# Tuning a nanobody against a cro/C1-type helix-turn-helix protein

The starting design is a 116-residue nanobody set against a bacterial HTH cro/C1-type domain-containing protein.

Target sequence: MRLREIFGTNLRRLRHASGLSQEELAHRAGINRNYVGLLERAANSPTLDTIERLAEELAVDPVRFFEKPGGR

Starting nanobody: QVQLQESGGGLVQAGGSLRLSCAASGNLSSFFFLGWYRQAPGKEREFVAGIFLKYTGYADSVKGRFTISRDNAKNTVYLQMNSLKPEDTAVYYCAAASESSDFAYWGQGTQVTVSS

Here is the predicted structure of the unmutated complex.
């Protein structure tokens, strides 16, 4: 099971729960909108700094990005 | 390559306590994520508790009853489980992730059975 798949699944889930679009989240986190999309589709692995920044903007503990162990 | 080995499972009465251990073959401090998951028969594996860097988090169903901790000197992560309920019955898995790998490492699992 790949780390990027775990992260992407949970990023999408938590972003939807917060009511933010990919663009809105990217803007708040100071990252490219396309990068948020790549992360959610598991096309890229996140950096640790990006994980912390996204957690801050979503107002969640970073551990929540690992809640769902992966899925398709 | 990292190996994880859980121990400390067993049979316990409801209301009781258990402490699970997960020994790592590698340097535990090199992992940015350490976690416990569980899987009951016929159900999906679910998150229990985790440490991401210095952040700690718990599933709502265990919050206040379970405590995750780590001892880097012993290369071991722990799950202290208090006030156990029959619904906590599951195989408990340790997991870890490092920057050097795109894979999450998993242990073999340890059975916890809580009788009423």
């Amino acid at each position: 099971m790949r780390l990027r798949e775990i992260f992407g699944t949970n990023l999408r889930r938590l972003r939807h729960a917060s009511g933010l679009s990919q663009e809105e989240l990217a803007h708040r986190a100071g990252i490219n909108r396309n990068y948020v999309g790549l992360l959610e589709r598991a096309a890229n692995s996140p950096t640790l700094d990006t994980i912390e920044r996204l957690a801050e903007e979503l107002a969640v503990d970073p551990v929540r990005f690992f809640e769902k162990p992966g899925g398709r | 390559q990292v190996q994880l080995q859980e121990s400390g499972g067993g049979l316990v009465q409801a209301g009781g306590s258990l402490r699970l251990s997960c020994a790592a073959s590698g340097n535990l401090s090199s992992f940015f994520f350490l976690g416990w998951y569980r899987q009951a028969p016929g159900k999906e594996r679910e998150f229990v508790a985790g440490i991401f860097l210095k952040y700690t988090g718990y599933a709502d169903s265990v919050k206040g009853r379970f405590t995750i901790s780590r001892d880097n000197a012993k290369n071991t992560v722990y799950l202290q489980m208090n006030s156990l309920k029959p619904e906590d019955t599951a195989v408990y898995y340790c997991a870890a992730a490092s920057e050097s790998s795109d894979f999450a490492y998993w242990g073999q699992g340890t059975q916890v059975t809580v009788s009423s």

Numbering is sequential along each chain, with no antibody scheme. All structures and outcomes here are computed predictions, untested by experiment.

In CDR2, binder F52 rests on a mostly hydrophobic helical patch: target L48, I51, E52, P62, V63 and F66. Binder F32 and F33 in CDR1 also meet target F66, whose backbone accepts a hydrogen bond from framework Y37. CDR3 follows the target's N-terminus, where binder D102 forms salt bridges with R2 and R4 and pairs with the backbone of L3.

Each round makes swaps in the baseline, the best binder so far.

## 1. F32I/A104F

Compared with the baseline, the binder carrying F32I/A104F shows a gain in predicted affinity. Binder F104 keeps the backbone hydrogen bond to target M1 and adds packing against M1 and I6, nonpolar partners that suit a phenyl ring. Binder I32 retains target L48 but gives up close contact with L3 and F66. The added packing may explain the gain, though neither swap is tested alone. Both carry forward.

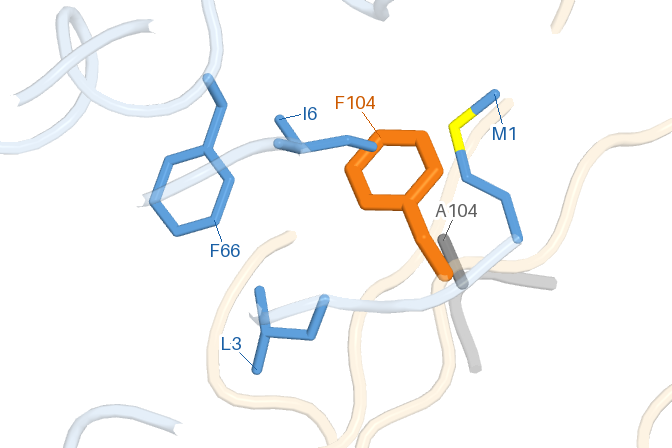
A104F beside target M1, L3, I6 and F66, with the old side chain gray, the new one orange and target residues blue. In every panel, a dashed line is a polar contact in that particular model; some don't hold up in repeat predictions, and the text doesn't count them.

## 2. F31L/T56I

The F31L/T56I variant roughly keeps its predicted affinity. Binder position 31 has no lasting contact with either side chain, and position 56 only grazes target D61 and V63 before and after. The baseline stays.

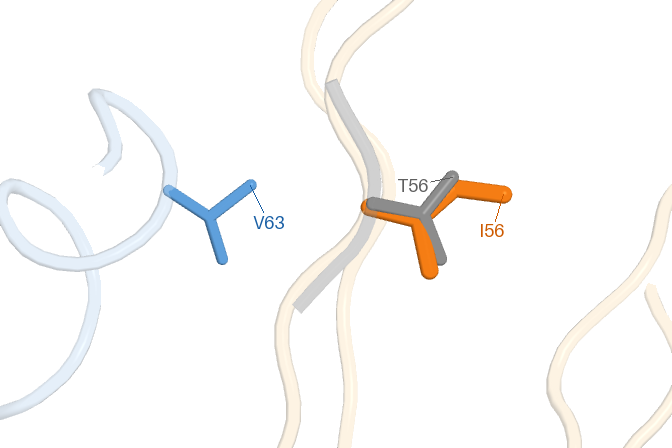
T56I beside target V63.

## 3. G57Y/F104L

G57Y/F104L yields a binder predicted to grip the target far less firmly, and it is dropped. In the baseline, G57 lies close to target D61 and V63, while F104 rests against target M1 and I6. The variant cannot be placed reliably, so this round cannot separate added bulk at 57 from the lost ring at 104.

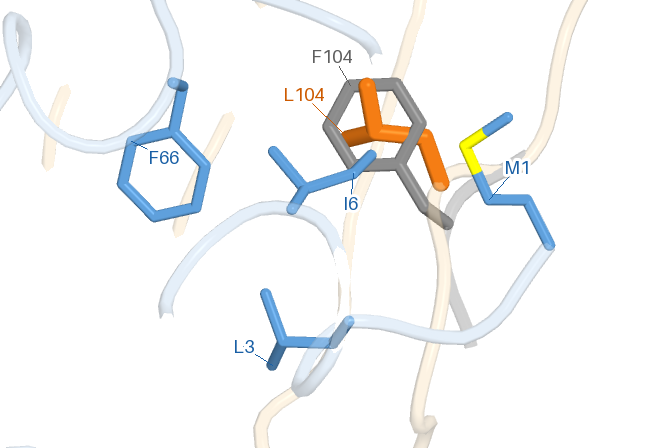
F104L laid onto the earlier design's pose, with target M1, L3, I6 and F66.

## 4. G57Y

Predicted affinity for G57Y alone is severely compromised. Again no reliable pose emerges, so this swap is enough to produce a loss like the previous one. A rigid ring may not fit where glycine approaches target D61 and V63. The baseline is unchanged.

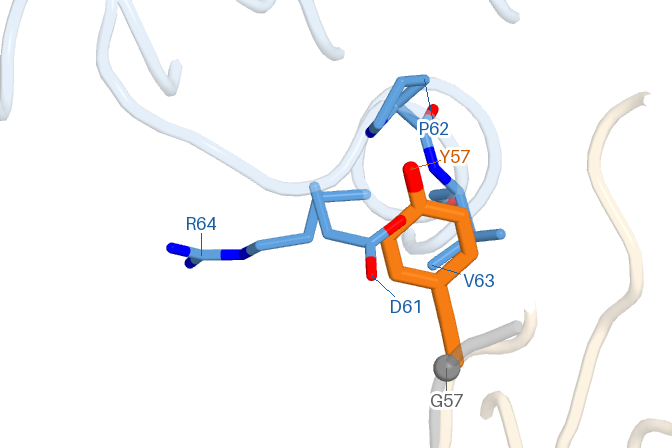
G57Y laid onto the earlier design's pose, with target D61, P62, V63 and R64.

## 5. L53R/G57F

With L53R/G57F, the modelled interaction is badly undermined. Baseline L53 only brushes target L48 and E52, and the variant's placement is uncertain. Phenylalanine at 57 echoes tyrosine, suggesting that the ring is the trouble, although the arginine may contribute. Neither swap is kept.

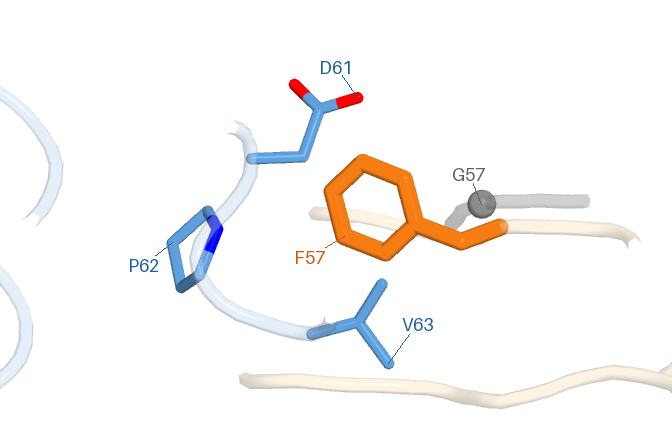
G57F beside target D61, P62 and V63.

## 6. T56I

Against the baseline, the binder carrying T56I shows essentially no change in predicted affinity. Isoleucine skims target D61 and V63 just as threonine does, so the extra hydrophobicity apparently finds little to bury. Threonine stays.

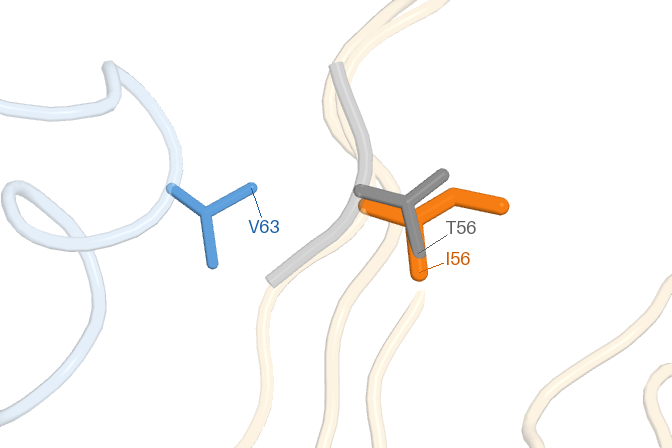
T56I with target V63.

## 7. F33A/S98R

The F33A/S98R variant holds about the same computed affinity. Binder position 33 trades target F66 for L3, and position 98 loses its faint touch on L3. Elsewhere, binder S100 gains hydrogen bonds to target R4 and S45, and binder S101 to target R2. Meanwhile, binder I32 and F52 release target L48, and D102 loses its salt bridge to target R2. These changes may cancel out, and the swaps are not kept.

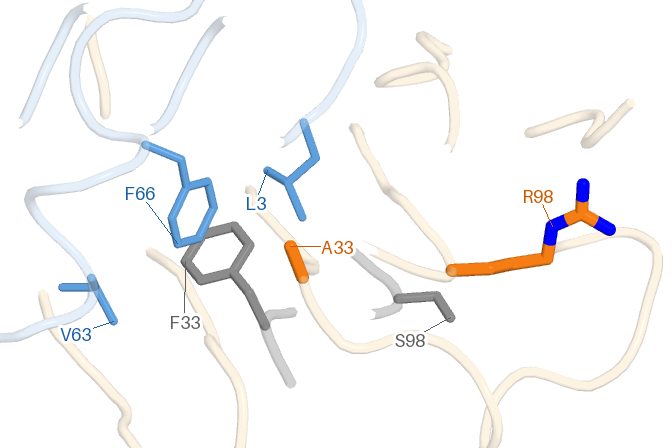
F33A/S98R beside target L3, V63 and F66.

## 8. F103E

F103E yields a binder expected to grip the target more firmly. The phenylalanine lies against target M1 and R2, whereas the glutamate only grazes M1 and L3, but neighbouring binder D102 gains a hydrogen bond to the backbone of target L3. The loop may settle better, and a negative charge may suit the arginine-bearing N-terminus, although E103 forms no salt bridge. The swap joins the baseline.

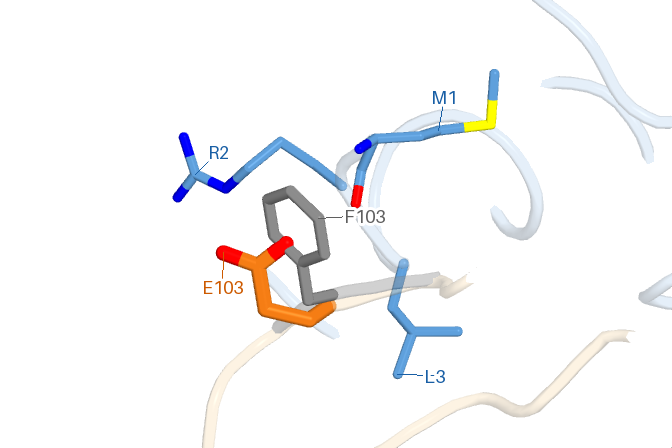
F103E beside target M1, R2 and L3.

## 9. L53M

Predicted affinity for L53M is essentially unaltered. Methionine leans on target L48 as leucine does, one nonpolar side chain apparently standing in for another. Leucine stays.

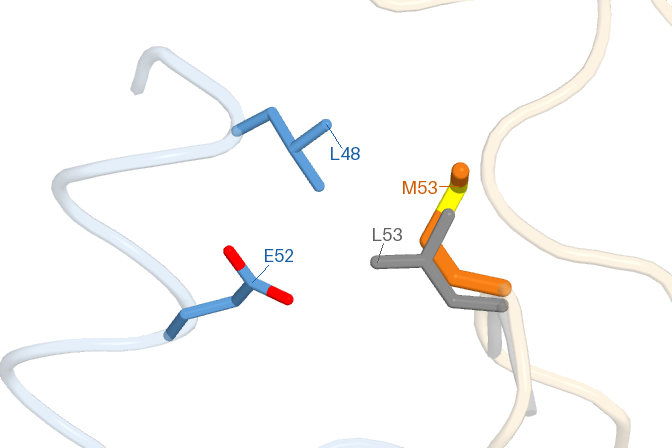
L53M beside target L48 and E52.

## 10. Y55R/G57L

Due to Y55R/G57L, the modelled interaction is reinforced. Binder R55 preserves tyrosine's packing against target P62 and adds a salt bridge to D61. Binder L57 nestles against target D61, V63 and R64, where glycine hardly reached V63.

Position 57 can therefore hold a side chain, and leucine may adapt where the flat rings could not. The two swaps are not separated, so they share the credit, and both carry forward.

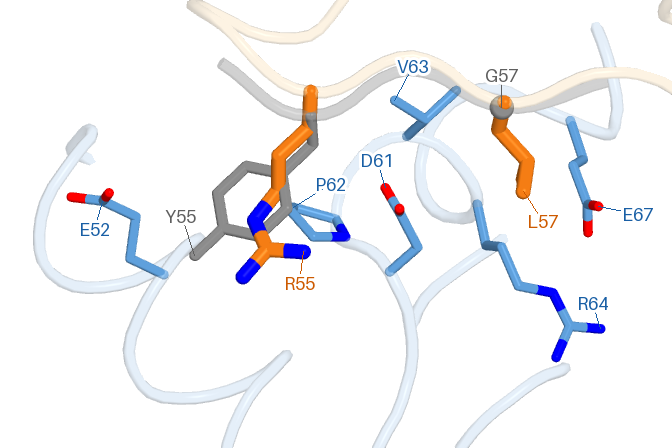
Y55R/G57L beside target E52, D61, P62, V63, R64 and E67.

## 11. F52T

Relative to the baseline, the binder carrying F52T shows a large loss of predicted affinity. Binder F52 spans target L48, I51, E52, P62, V63 and F66, and with threonine no dependable pose is found. A small, polar side chain probably cannot cover this patch. Phenylalanine stays.

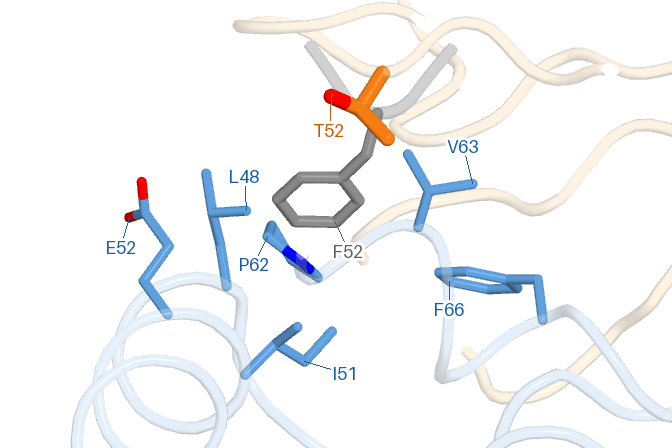
F52T laid onto the earlier design's pose, with target L48, I51, E52, P62, V63 and F66.

## 12. I32R/F104Y

The I32R/F104Y variant loses much of its predicted affinity and is discarded. Baseline I32 sits loosely by target L3, L48, I51 and F66, while F104 presses on target M1, I6 and F66. The variant has no trustworthy placement. Either a charge or a hydroxyl could be costly in such nonpolar surroundings.

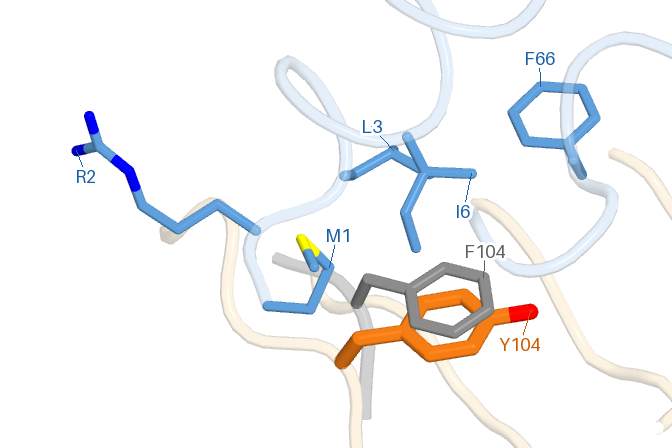
F104Y beside target M1, R2, L3, I6 and F66.

## 13. L53G/F104M

L53G/F104M yields a binder computed to hold the target far less firmly. Glycine at 53 gives up target L48. Binder M104 keeps the backbone bond to target M1 and the contact with I6, but no longer packs against M1 or F66. Thinner hydrophobic cover at either site could explain the loss, and the baseline stands.

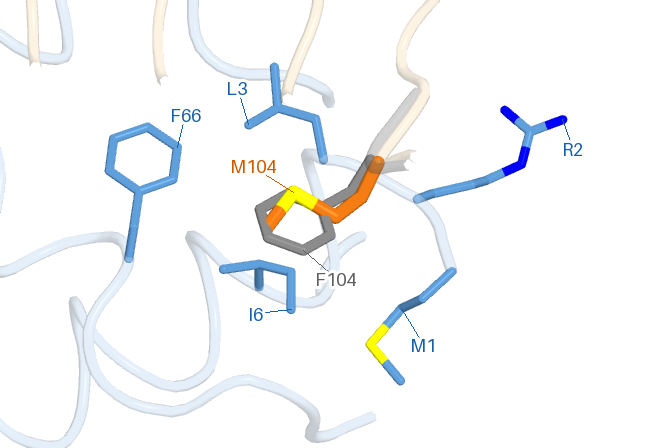
F104M beside target M1, R2, L3, I6 and F66.

## 14. F31L/F52L

For F31L/F52L, predicted affinity is about unchanged. Binder position 31 still makes no stable contact, and L52 covers only target P62 and F66. Binder D102 gains a hydrogen bond to target S45 and loses packing against R2. Unlike threonine, leucine seems to supply enough nonpolar bulk despite its smaller footprint. Neither swap is adopted.

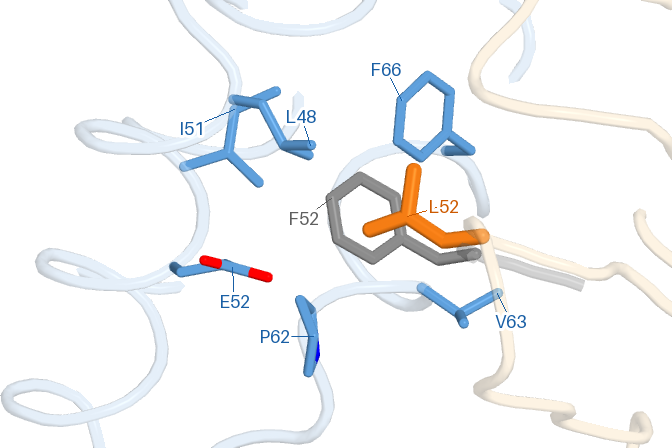
F52L beside target L48, I51, E52, P62, V63 and F66.

## 15. F52L/D102F

With F52L/D102F, the predicted interaction is severely undermined. Binder L52 contacts target P62, V63 and F66. Binder F102 retains backbone pairing with target L3 and packing against S45, but loses the salt bridge to R4 and aspartate's hydrogen bonds to the L3 and R4 backbone. Binder E99 also lets go of target T47 and L48, though binder I32 picks up L48.

Since F52L is tolerated in round 14, the missing carboxylate is the likelier cause. Both swaps are dropped.

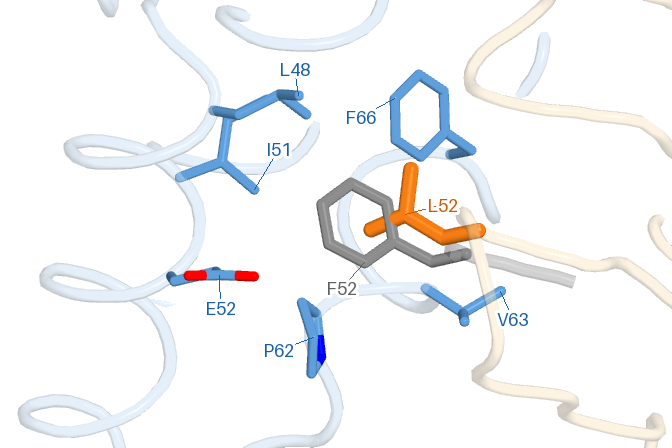
F52L with target L48, I51, E52, P62, V63 and F66.

## 16. A97P/F104I

Compared with the baseline, the binder carrying A97P/F104I shows a steep loss of predicted affinity. Baseline A97 lightly touches target L3 and F66, and the variant cannot be positioned with confidence. Proline may distort the base of CDR3, or isoleucine may fail to replace the ring against target M1, I6 and F66. Neither is kept.

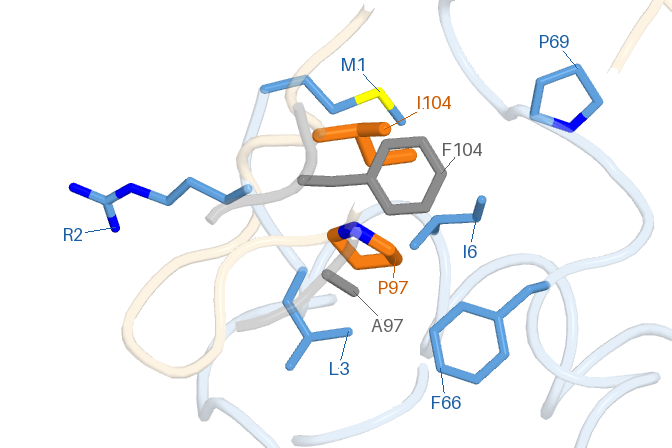
A97P/F104I laid onto the earlier design's pose, with target M1, R2, L3, I6, F66 and P69.

## 17. I51T

The I51T variant more or less keeps its predicted affinity. Binder position 51 only skirts target V63 with either side chain, so it seems to contribute little directly. The baseline stays.

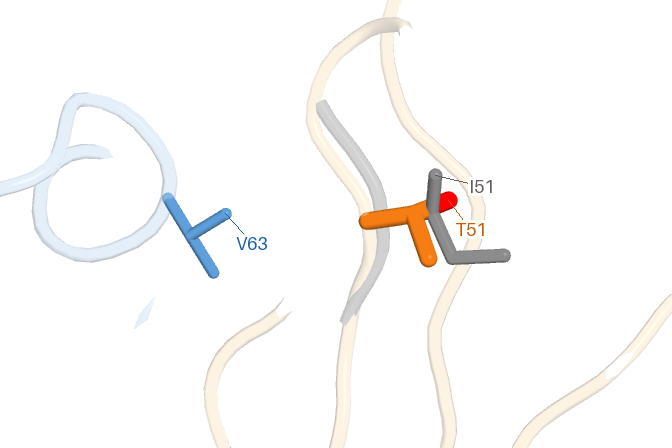
Binder swap I51T beside target V63.

## The resulting design

The best design overall carries F32I/Y55R/G57L/F103E/A104F, from rounds 1, 8 and 10. It is predicted to bind far better than the start, with a confidently modelled interface.

Final nanobody: QVQLQESGGGLVQAGGSLRLSCAASGNLSSFIFLGWYRQAPGKEREFVAGIFLKRTLYADSVKGRFTISRDNAKNTVYLQMNSLKPEDTAVYYCAAASESSDEFYWGQGTQVTVSS

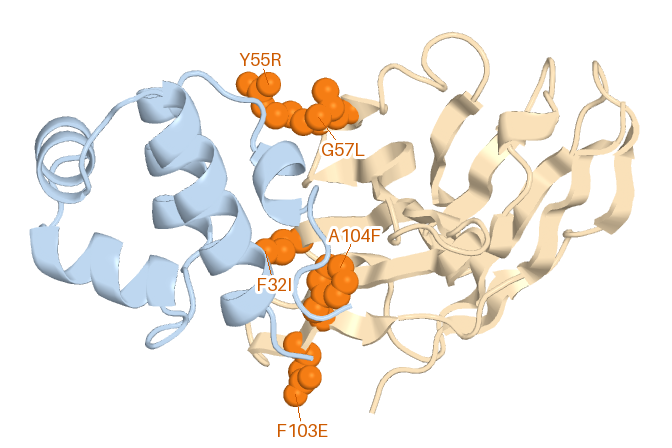
The whole final complex, with the target pale blue, the binder pale orange and side chains that differ from the start as orange spheres.

## What this target wants from a binder

On the target's helical patch, the predictions favor a sizeable hydrophobic residue at binder position 52, either phenylalanine or leucine, with leucine or methionine at 53 against target L48. They also favor binder R55 and L57 together, which add a salt bridge to target D61 and packing around V63.

Along the target's N-terminus, they favor aspartate at binder position 102 to engage target R4 and the nearby backbone, and glutamate over phenylalanine at 103. Phenylalanine at 104 covers target M1, I6 and F66. Every replacement for it fares far worse, though always alongside another swap. Binder Y37 and E99 supply further hydrogen bonds to the target backbone, while the swaps tried at binder positions 31, 51 and 56 make little difference.

The predictions argue most directly against threonine at binder position 52 and tyrosine at 57. With less certainty, because the swaps come in pairs, they also disfavor phenylalanine at 57 or 102, arginine at 32, glycine at 53 and proline at 97.